Mutations in an antibody Fv modelled against a HicB-like antitoxin

The starting design is an antibody Fv modelled across strand, loop and helical surfaces of a bacterial HicB-like antitoxin domain-containing protein. All structures and binding effects here are computed, not measured, and may be mistaken. Numbering is sequential along each chain.

Target: MGKRKVDLKYRLEINWSPEDSCYVVNVPELPGCVTHGDSPEHAVKMAEEAIDAYIESLKARKLPVPKPMSEKQFSGKIPLRIDPVLHRDLAIKANIQGLSLNRLIEQKLKKTG

Starting design: VH: EVQLQQSGAELVKPGASVKLSCTASGFTSTVNLSHWVKQRPEQGLEWIGRIYLNFGFAKYDPKFQGKATITADTSSNTAYLQLSSLTSEDTAVYYCARRPSFRYWGQGTTLTVSS VL: DIVLTQSQKFMSTSVGDRVSVTCKASQNVFSILAWYQQKPGQSPKALIYSATSRASGVPDRFTGSGSGTDFTLTISNVQSEDLAEYFCQQVYSHPYTFGGGTKLEIK

Backbone model:
Amino acid sequence: MGKRKVDLKYRLEINWSPEDSCYVVNVPELPGCVTHGDSPEHAVKMAEEAIDAYIESLKARKLPVPKPMSEKQFSGKIPLRIDPVLHRDLAIKANIQGLSLNRLIEQKLKKTG
Amino acid sequence: EVQLQQSGAELVKPGASVKLSCTASGFTSTVNLSHWVKQRPEQGLEWIGRIYLNFGFAKYDPKFQGKATITADTSSNTAYLQLSSLTSEDTAVYYCARRPSFRYWGQGTTLTVSS
Amino acid sequence: DIVLTQSQKFMSTSVGDRVSVTCKASQNVFSILAWYQQKPGQSPKALIYSATSRASGVPDRFTGSGSGTDFTLTISNVQSEDLAEYFCQQVYSHPYTFGGGTKLEIK
């Protein structure tokens, strides 16, 4: 049925493209889901259509549909598996700095990006 | 410059199938929304359907369900229109167009269905 | 289906005149309407998108106006090369639909 099935909770990036003389819509949470609009109003309408088409394509290929980031719950708990030598090195560095292993890892991840 | 080059004129018999093509050049790879349009002198312009080349999902005007199949080859930036079970009512000029508001049009392909 | 009605199938005018081609939608299409020009023997060419914005290379004597259900293409200072058929199209909702066309003749 043509009812609004599209989950509008996905992030939309809408930018004017001088090369295309239109608005380009990117849906970052759906890789490759891109469309155009001739006005901001049209761009939002086209985004709904493109998301619907993209999700239908995934379902037809029996691929998983990504959940919007706004619907995910983040506990901050990540099961991490790393090389045992790296694990030891990080544990030694954490001890030297007076940090827990978790805090040292978080600190290093923040610095890279 | 953006150009849409369509395949050449076709003369086919009733009951056969035909596959028309439309190749784009000069586009960036950001968005490749492609449409097909049918034109007959007394019936005007009719939208057949569209496809997003980059993820391949086609949608059709219900009048063309079962008659038209739209496909794409992203690597060659080409959209295709296949028409099946041809009748004299399929005799028309077929255009491809790009962008949501059809800013670019191909030159047209004349299809003649005749016994 | 959204029906677009161009009530005048034919219009006749002279070089230098001002003419208006109308298009009425059966439902609100907001400003998501385009105009095309098709000269004899040629494919359609985009004139106006989003009801009022001229496509690249279109002379400023072509002006689009309206929103909702009532739209107008105005050609001021008509030139002999404006001999063509003019179509409106809504791109708001599938299936996309075209008006029946208005043929402009230049005396």
């Amino acid at each position: 049925m043509g009812k609004r099935k599209v989950d509008l909770k996905y992030r939309l990036e809408i930018n004017w493209s001088p090369e295309d003389s239109c608005y380009v819509v990117n849906v970052p949470e759906l890789p490759g889901c891109v469309t155009h609009g001739d006005s901001p109003e049209h761009a939002v309408k086209m985004a709904e259509e493109a998301i619907d088409a993209y999700i239908e394509s995934l379902k037809a290929r029996k691929l998983p549909v990504p959940k919007p980031m706004s619907e995910k719950q983040f506990s901050g708990k990540i099961p991490l598996r790393i090389d045992p030598v790296l694990h030891r090195d990080l544990a030694i560095k954490a001890n030297i700095q007076g940090l827990s292993l978790n805090r040292l890892i978080e600190q290093k991840l923040k610095k890279t990006g | 410059e953006v150009q849409l080059q369509q395949s050449g004129a076709e003369l086919v018999k009733p009951g056969a199938s035909v596959k028309l093509s439309c190749t784009a050049s000069g586009f960036t790879s950001t968005v490749n929304l492609s449409h097909w349009v049918k034109q007959r002198p007394e019936q005007g312009l009719e939208w057949i359907g569209r496809i997003y080349l980059n993820f391949g999902f086609a949608k059709y005007d219900p009048k063309f369900q079962g008659k038209a199949t739209i496909t794409a080859d992203t690597s060659s930036n080409t959209a295709y229109l296949q028409l099946s079970s041809l009748t004299s009512e399929d005799t028309a000029v077929y255009y491809c167009a790009r962008r949501p508001s059809f800013r670019y049009w191909g030159q047209g392909t004349t299809l003649t269905v005749s016994s | 289906d959204i029906v677009l009605t161009q009530s005048q199938k034919f219009m006749s005018t002279s070089v230098g005149d001002r003419v208006s081609v109308t298009c009425k939608a059966s439902q609100n299409v907001f400003s998501i309407l385009a105009w095309y020009q098709q000269k004899p023997g040629q494919s359609p060419k985009a004139l106006i998108y989003s009801a009022t914005s001229r496509a690249s290379g279109v002379p400023d004597r072509f002006t689009g106006s309206g929103s909702g259900t009532d739209f107008t293409l105005t050609i001021s200072n008509v030139q002999s090369e404006d001999l063509a058929e003019y179509f409106c199209q809504q791109v708001y909702s599938h299936p996309y639909t075209f008006g029946g066309g208005t043929k402009l003749e230049i005396k």

Heavy V31 lies against target strand residues V34 to H36, while heavy Y52, F55 and F57 cover the helical surface around target A53. Heavy R50, R99 and R103 form salt bridges with target E49, D20 and D38, respectively. Light F30, I32, Y92 and H94 follow the helix along target E41, H42, K45 and E49.

(1) Heavy T30K probably binds about as well as the starting design. The threonine only grazes target V34 and the lysine finds no lasting partner, so little appears to be at stake in this pose. The mutation is not kept.

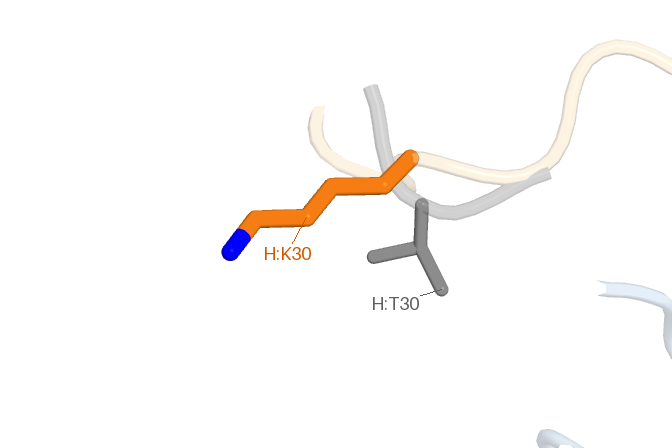
Heavy T30K, with the old binder overlaid on the new pose and no target residue near enough to draw; close-ups show old side chains in gray, new ones in orange and target residues in blue. These views use one predicted model apiece and draw its polar contacts as dashes; the text goes by what most predictions agree on, which may be fewer bonds.

(2) Introducing heavy R103K is predicted to lower binding. The arginine pairs with target D38 and hydrogen-bonds to the backbone of target D20 and S21. Lysine keeps the charge but holds none of these contacts, perhaps for lack of the broad guanidinium group, and the pose shifts. The starting design stands.

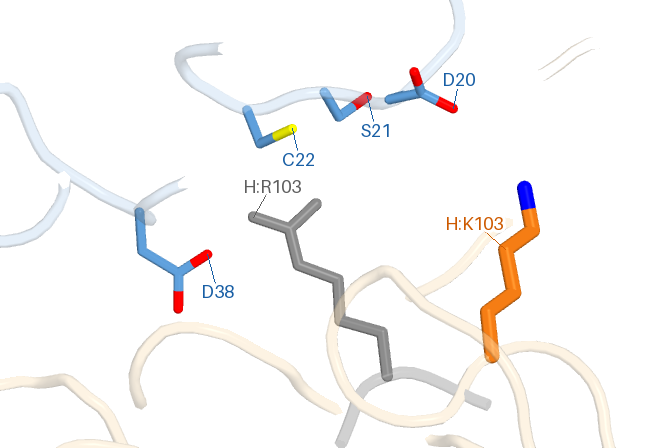
Heavy R103K with target D20, S21, C22 and D38.

(3) In predicted binding, light H94N is superior to the starting design. Histidine packs against target E49, whereas the smaller asparagine hardly reaches it. Light Y96 gains a hydrogen bond to that glutamate, and heavy Y52 loses its bonds to target T35 and E49. The benefit may come from this rearrangement. The variant becomes the best design so far.

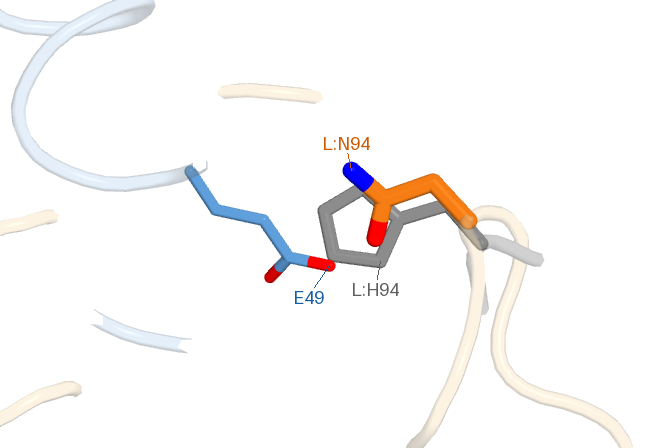
Light H94N with target E49.

(4) Heavy R50M is expected to make the binder hold the target more tightly. The salt bridge to target E49 disappears, and methionine makes only marginal contact. However, light N94 now hydrogen-bonds to E49 through both side chain and backbone, and the light Y92 backbone bonds to target K45. Removing the arginine plausibly frees the glutamate for the light chain. The mutation is carried forward.

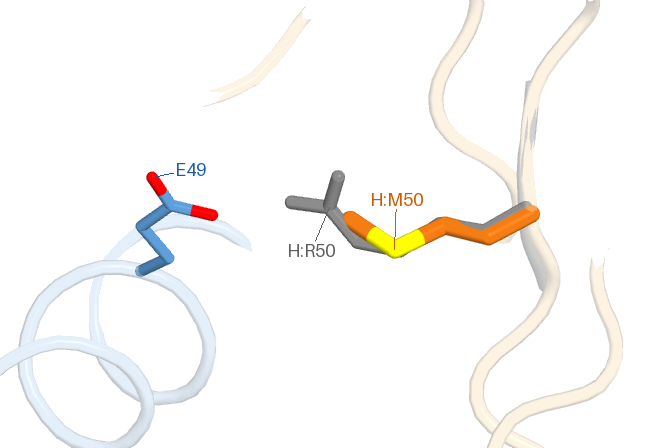
Heavy R50M with target E49.

(5) With heavy R103K and light N94T, predicted affinity is maintained. The lysine again loses the bridge to target D38, while the threonine retains a hydrogen bond to target E49. Heavy K59 switches its salt bridge from target E56 to E49. The contacts do not establish why K103 is tolerated here, and neither mutation is kept.

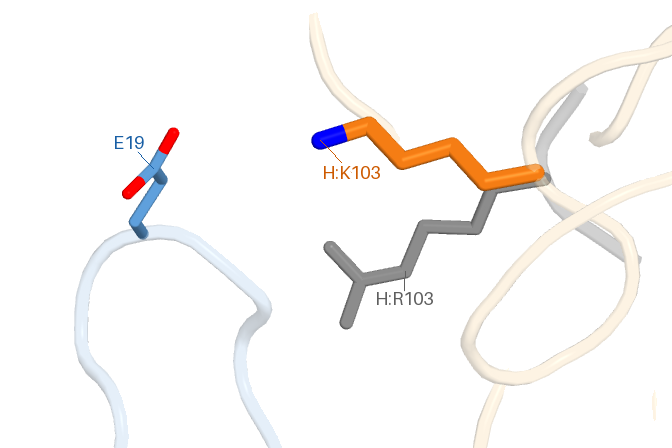
Heavy R103K with target E19, the old binder overlaid on the new pose.

(6) The computed effect of light Y92V with light S93G is reduced binding. Valine gives up the tyrosine's packing and backbone bond at target K45, and glycine loses the serine's faint contacts. Less cover over the lysine or a more flexible loop could be responsible. Both are dropped.

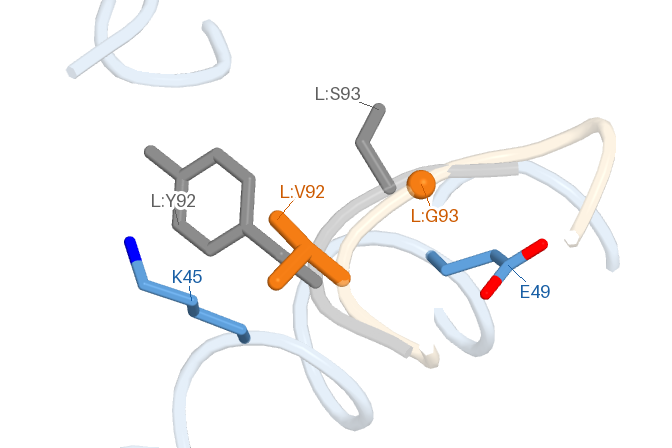
Light Y92V and S93G with target K45 and E49.

(7) Light S93V with light N94L is probably indistinguishable from the best design so far. Valine adds packing on target K45, and leucine replaces the hydrogen bonds to target E49 with packing, as heavy K59 moves to pair with that glutamate. Gains and losses seem to balance, and the pair is not adopted.

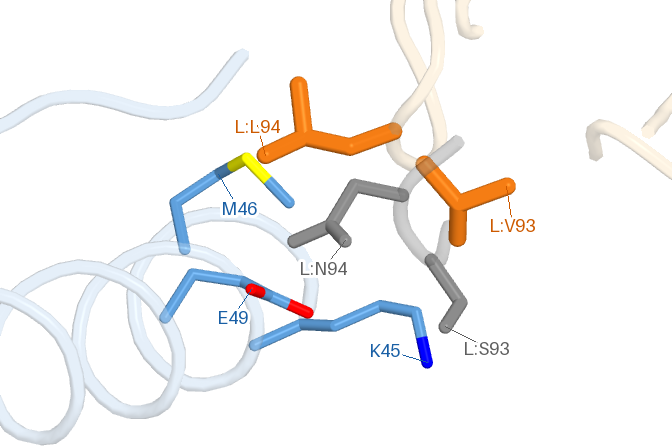
Light S93V and N94L with target K45, M46 and E49.

(8) Introducing heavy Y52T is predicted to lower binding sharply. The ring rests on target A50 and A53, whose small side chains leave room for a bulky partner. Threonine appears too short to fill that space and only brushes target V34. Light-chain backbone bonds to target K45 and E49 also go. Tyrosine stays.

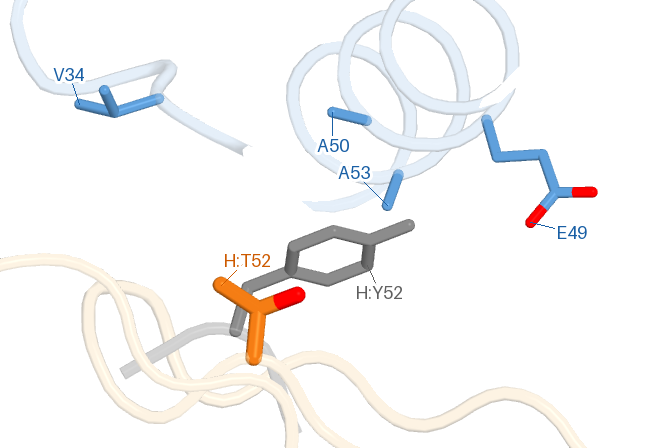
Heavy Y52T with target V34, E49, A50 and A53.

(9) For modelled binding, light F30N is on par with the best design so far. A glancing contact with target E41 becomes a hydrogen bond, which may gain little if water already satisfies the glutamate. The mutation is not retained.

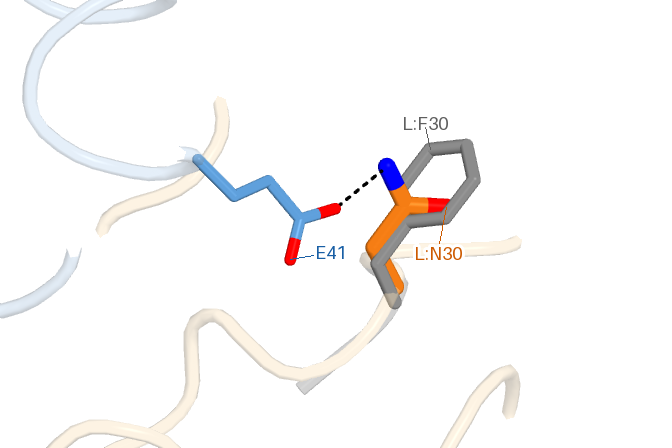
Light F30N with target E41.

(10) Light Y92R with light Y96H is expected to loosen the binder's hold. Arginine still packs on target K45 but brings like charges together. Histidine keeps contact with target M46 while losing the tyrosine's packing and hydrogen bond at target E49. Either change could contribute, and both are discarded.

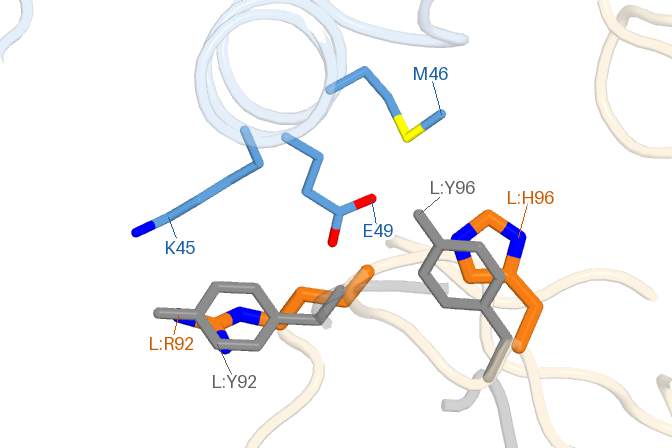
Light Y92R and Y96H with target K45, M46 and E49.

(11) The heavy Y52D variant's predicted affinity falls steeply. No reliable pose emerges, so its contacts cannot be described. Aspartate presumably fails to replace the ring on target A50 and A53, as threonine does, and it would add negative charge near target E49. The mutation is dropped.

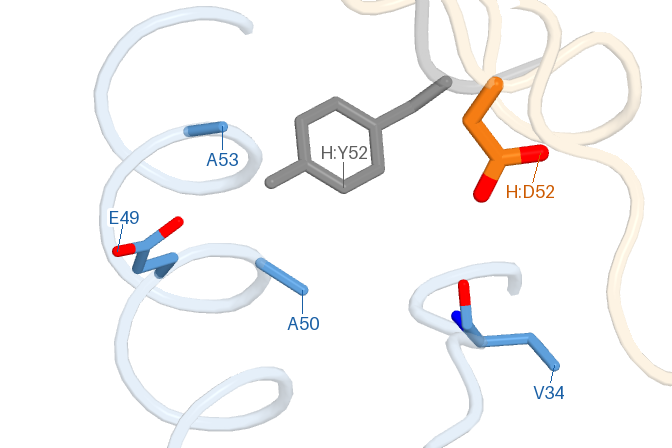
Heavy Y52D with target V34, E49, A50 and A53, the variant overlaid on the earlier design's pose.

(12) The computed effect of heavy M50R with heavy F57V is a large reduction in binding. Arginine restores the bridge to target E49. Valine touches the same target residues as phenylalanine, A53, E56 and S57, with a smaller side chain, and heavy K59 loses its hold on target A53 and E56. Variant 4 suggests that the reversion carries some of the cost, but the valine's share is unknown. Neither is kept.

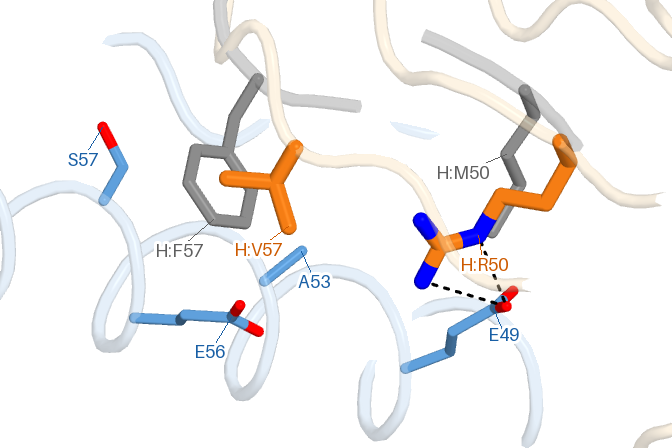
Heavy M50R and F57V with target E49, A53, E56 and S57.

(13) Heavy Y52M with heavy K59W probably binds far more loosely than the best design so far. Methionine leaves target A50 and A53 for C33 and V34. Tryptophan covers the alanines instead but forfeits the salt bridge to target E56. A ring supplied from another position apparently does not make up for these losses, and both mutations are dropped.

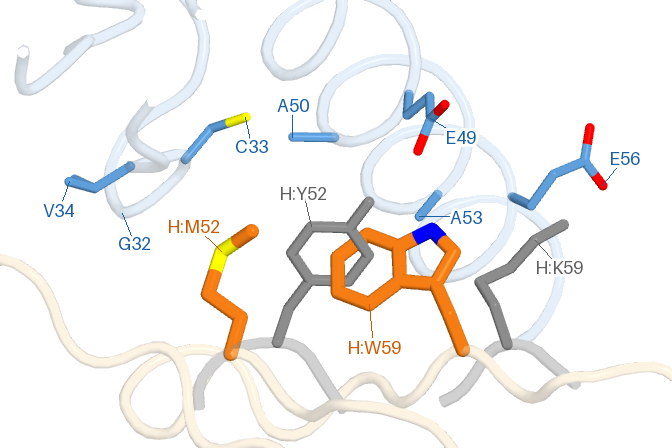
Heavy Y52M and K59W with target G32, C33, V34, E49, A50, A53 and E56.

(14) Introducing heavy F55L is predicted to lower binding greatly. Phenylalanine spans target C33, A53, Y54 and S57, whereas leucine retains only Y54. Hydrophobicity alone seems insufficient at a site that suits a broad, flat ring. Phenylalanine stays.

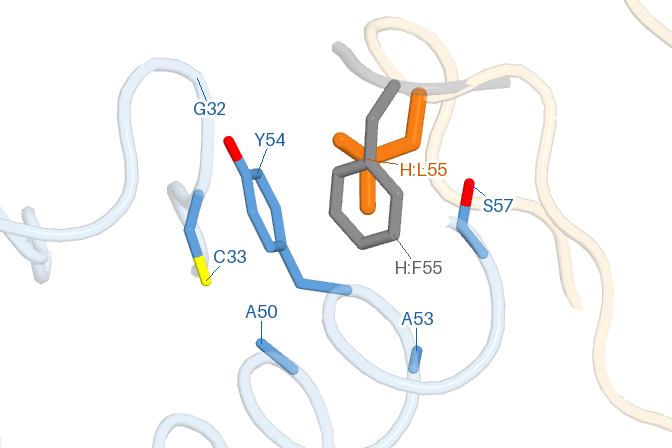
Heavy F55L with target G32, C33, A50, A53, Y54 and S57.

(15) In predicted binding, light Y96F matches the best design so far. Without the hydroxyl, the hydrogen bond to target E49 is lost and the ring only skims target M46. Contacts elsewhere reshuffle, which may compensate, so that bond appears dispensable. The mutation is not adopted.

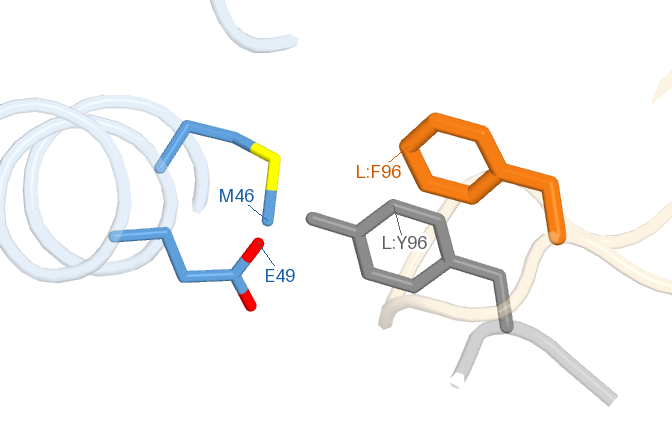
Light Y96F with target M46 and E49.

(16) Heavy L33I with heavy P100Q is expected to tighten the binder's hold. Isoleucine extends packing from target H36 to T35. Proline only packs on target C22 and H36, whereas glutamine hydrogen-bonds to target T35, bonds to H36 through its backbone and packs on H36 and M46. Closer engagement of this strand plausibly outweighs the loss of the heavy R99 bridge to target D20, although neither mutation is tested alone. Both are carried forward.

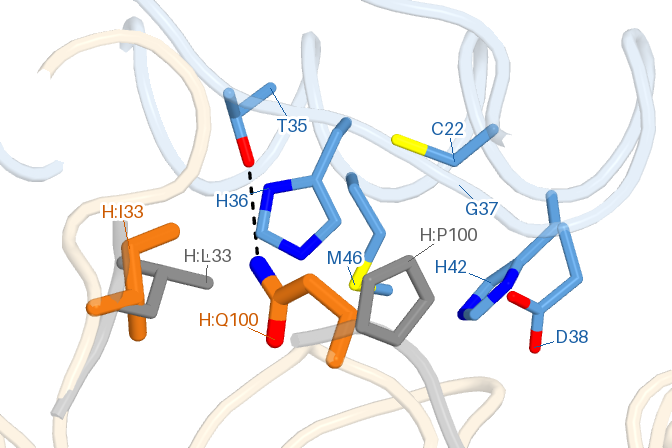
Heavy L33I and P100Q with target C22, T35, H36, G37, D38, H42 and M46.

(17) With heavy T28S, predicted affinity is essentially unchanged. Threonine hydrogen-bonds to target D20, while serine makes only slight contact with target E19, suggesting that this loop contact contributes little. The mutation is not kept.

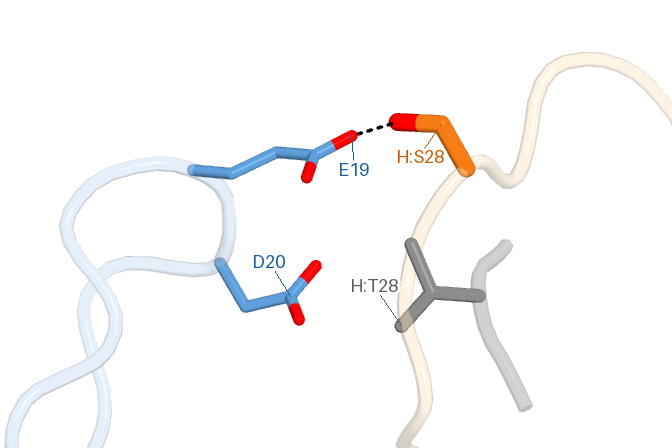
Heavy T28S with target E19 and D20.

The best design overall is variant 16, which carries heavy L33I, R50M and P100Q and light H94N. Its interface is modelled with confidence, and it is predicted to bind far better than the starting design.

Final design: VH: EVQLQQSGAELVKPGASVKLSCTASGFTSTVNISHWVKQRPEQGLEWIGMIYLNFGFAKYDPKFQGKATITADTSSNTAYLQLSSLTSEDTAVYYCARRQSFRYWGQGTTLTVSS VL: DIVLTQSQKFMSTSVGDRVSVTCKASQNVFSILAWYQQKPGQSPKALIYSATSRASGVPDRFTGSGSGTDFTLTISNVQSEDLAEYFCQQVYSNPYTFGGGTKLEIK

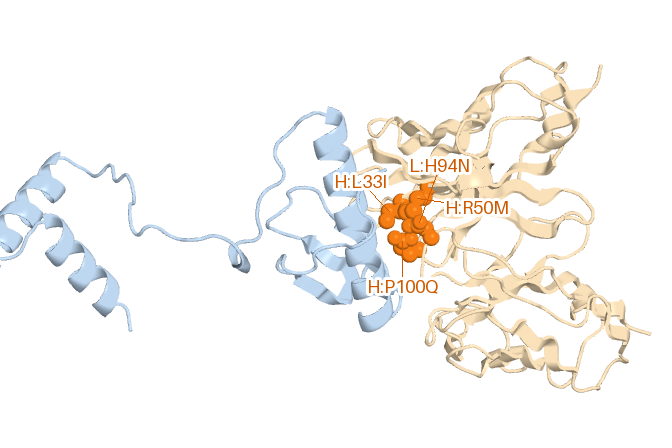
The final complex, with the target in pale blue, the binder in pale orange and side chains that differ from the start as orange spheres.

The predictions chiefly favor aromatic cover of the target surface formed by C33, A50, A53, Y54 and S57. Heavy Y52 and F55 carry this region, and every replacement tried has a large predicted cost. Heavy F57 and K59, beside target E56, are also worth preserving, although each is changed only alongside another mutation.

At target T35 and H36, the models favor the branched heavy I33 together with the hydrogen-bonding heavy Q100. Around target E49, they prefer methionine to arginine at heavy 50 and asparagine to histidine at light 94, where threonine and leucine are also tolerated in paired variants. Tyrosine at light 92, over target K45, and arginine at heavy 103, facing target D38, are the safer choices. Heavy 28 and 30 and light 30 accept the substitutions tried, as light 96 does phenylalanine.

The changes to avoid, on these predictions, are removing the central rings, placing an acid at heavy 52 and, more tentatively, putting positive charge beside target K45. An extra salt bridge or hydrogen bond does not by itself imply better predicted binding.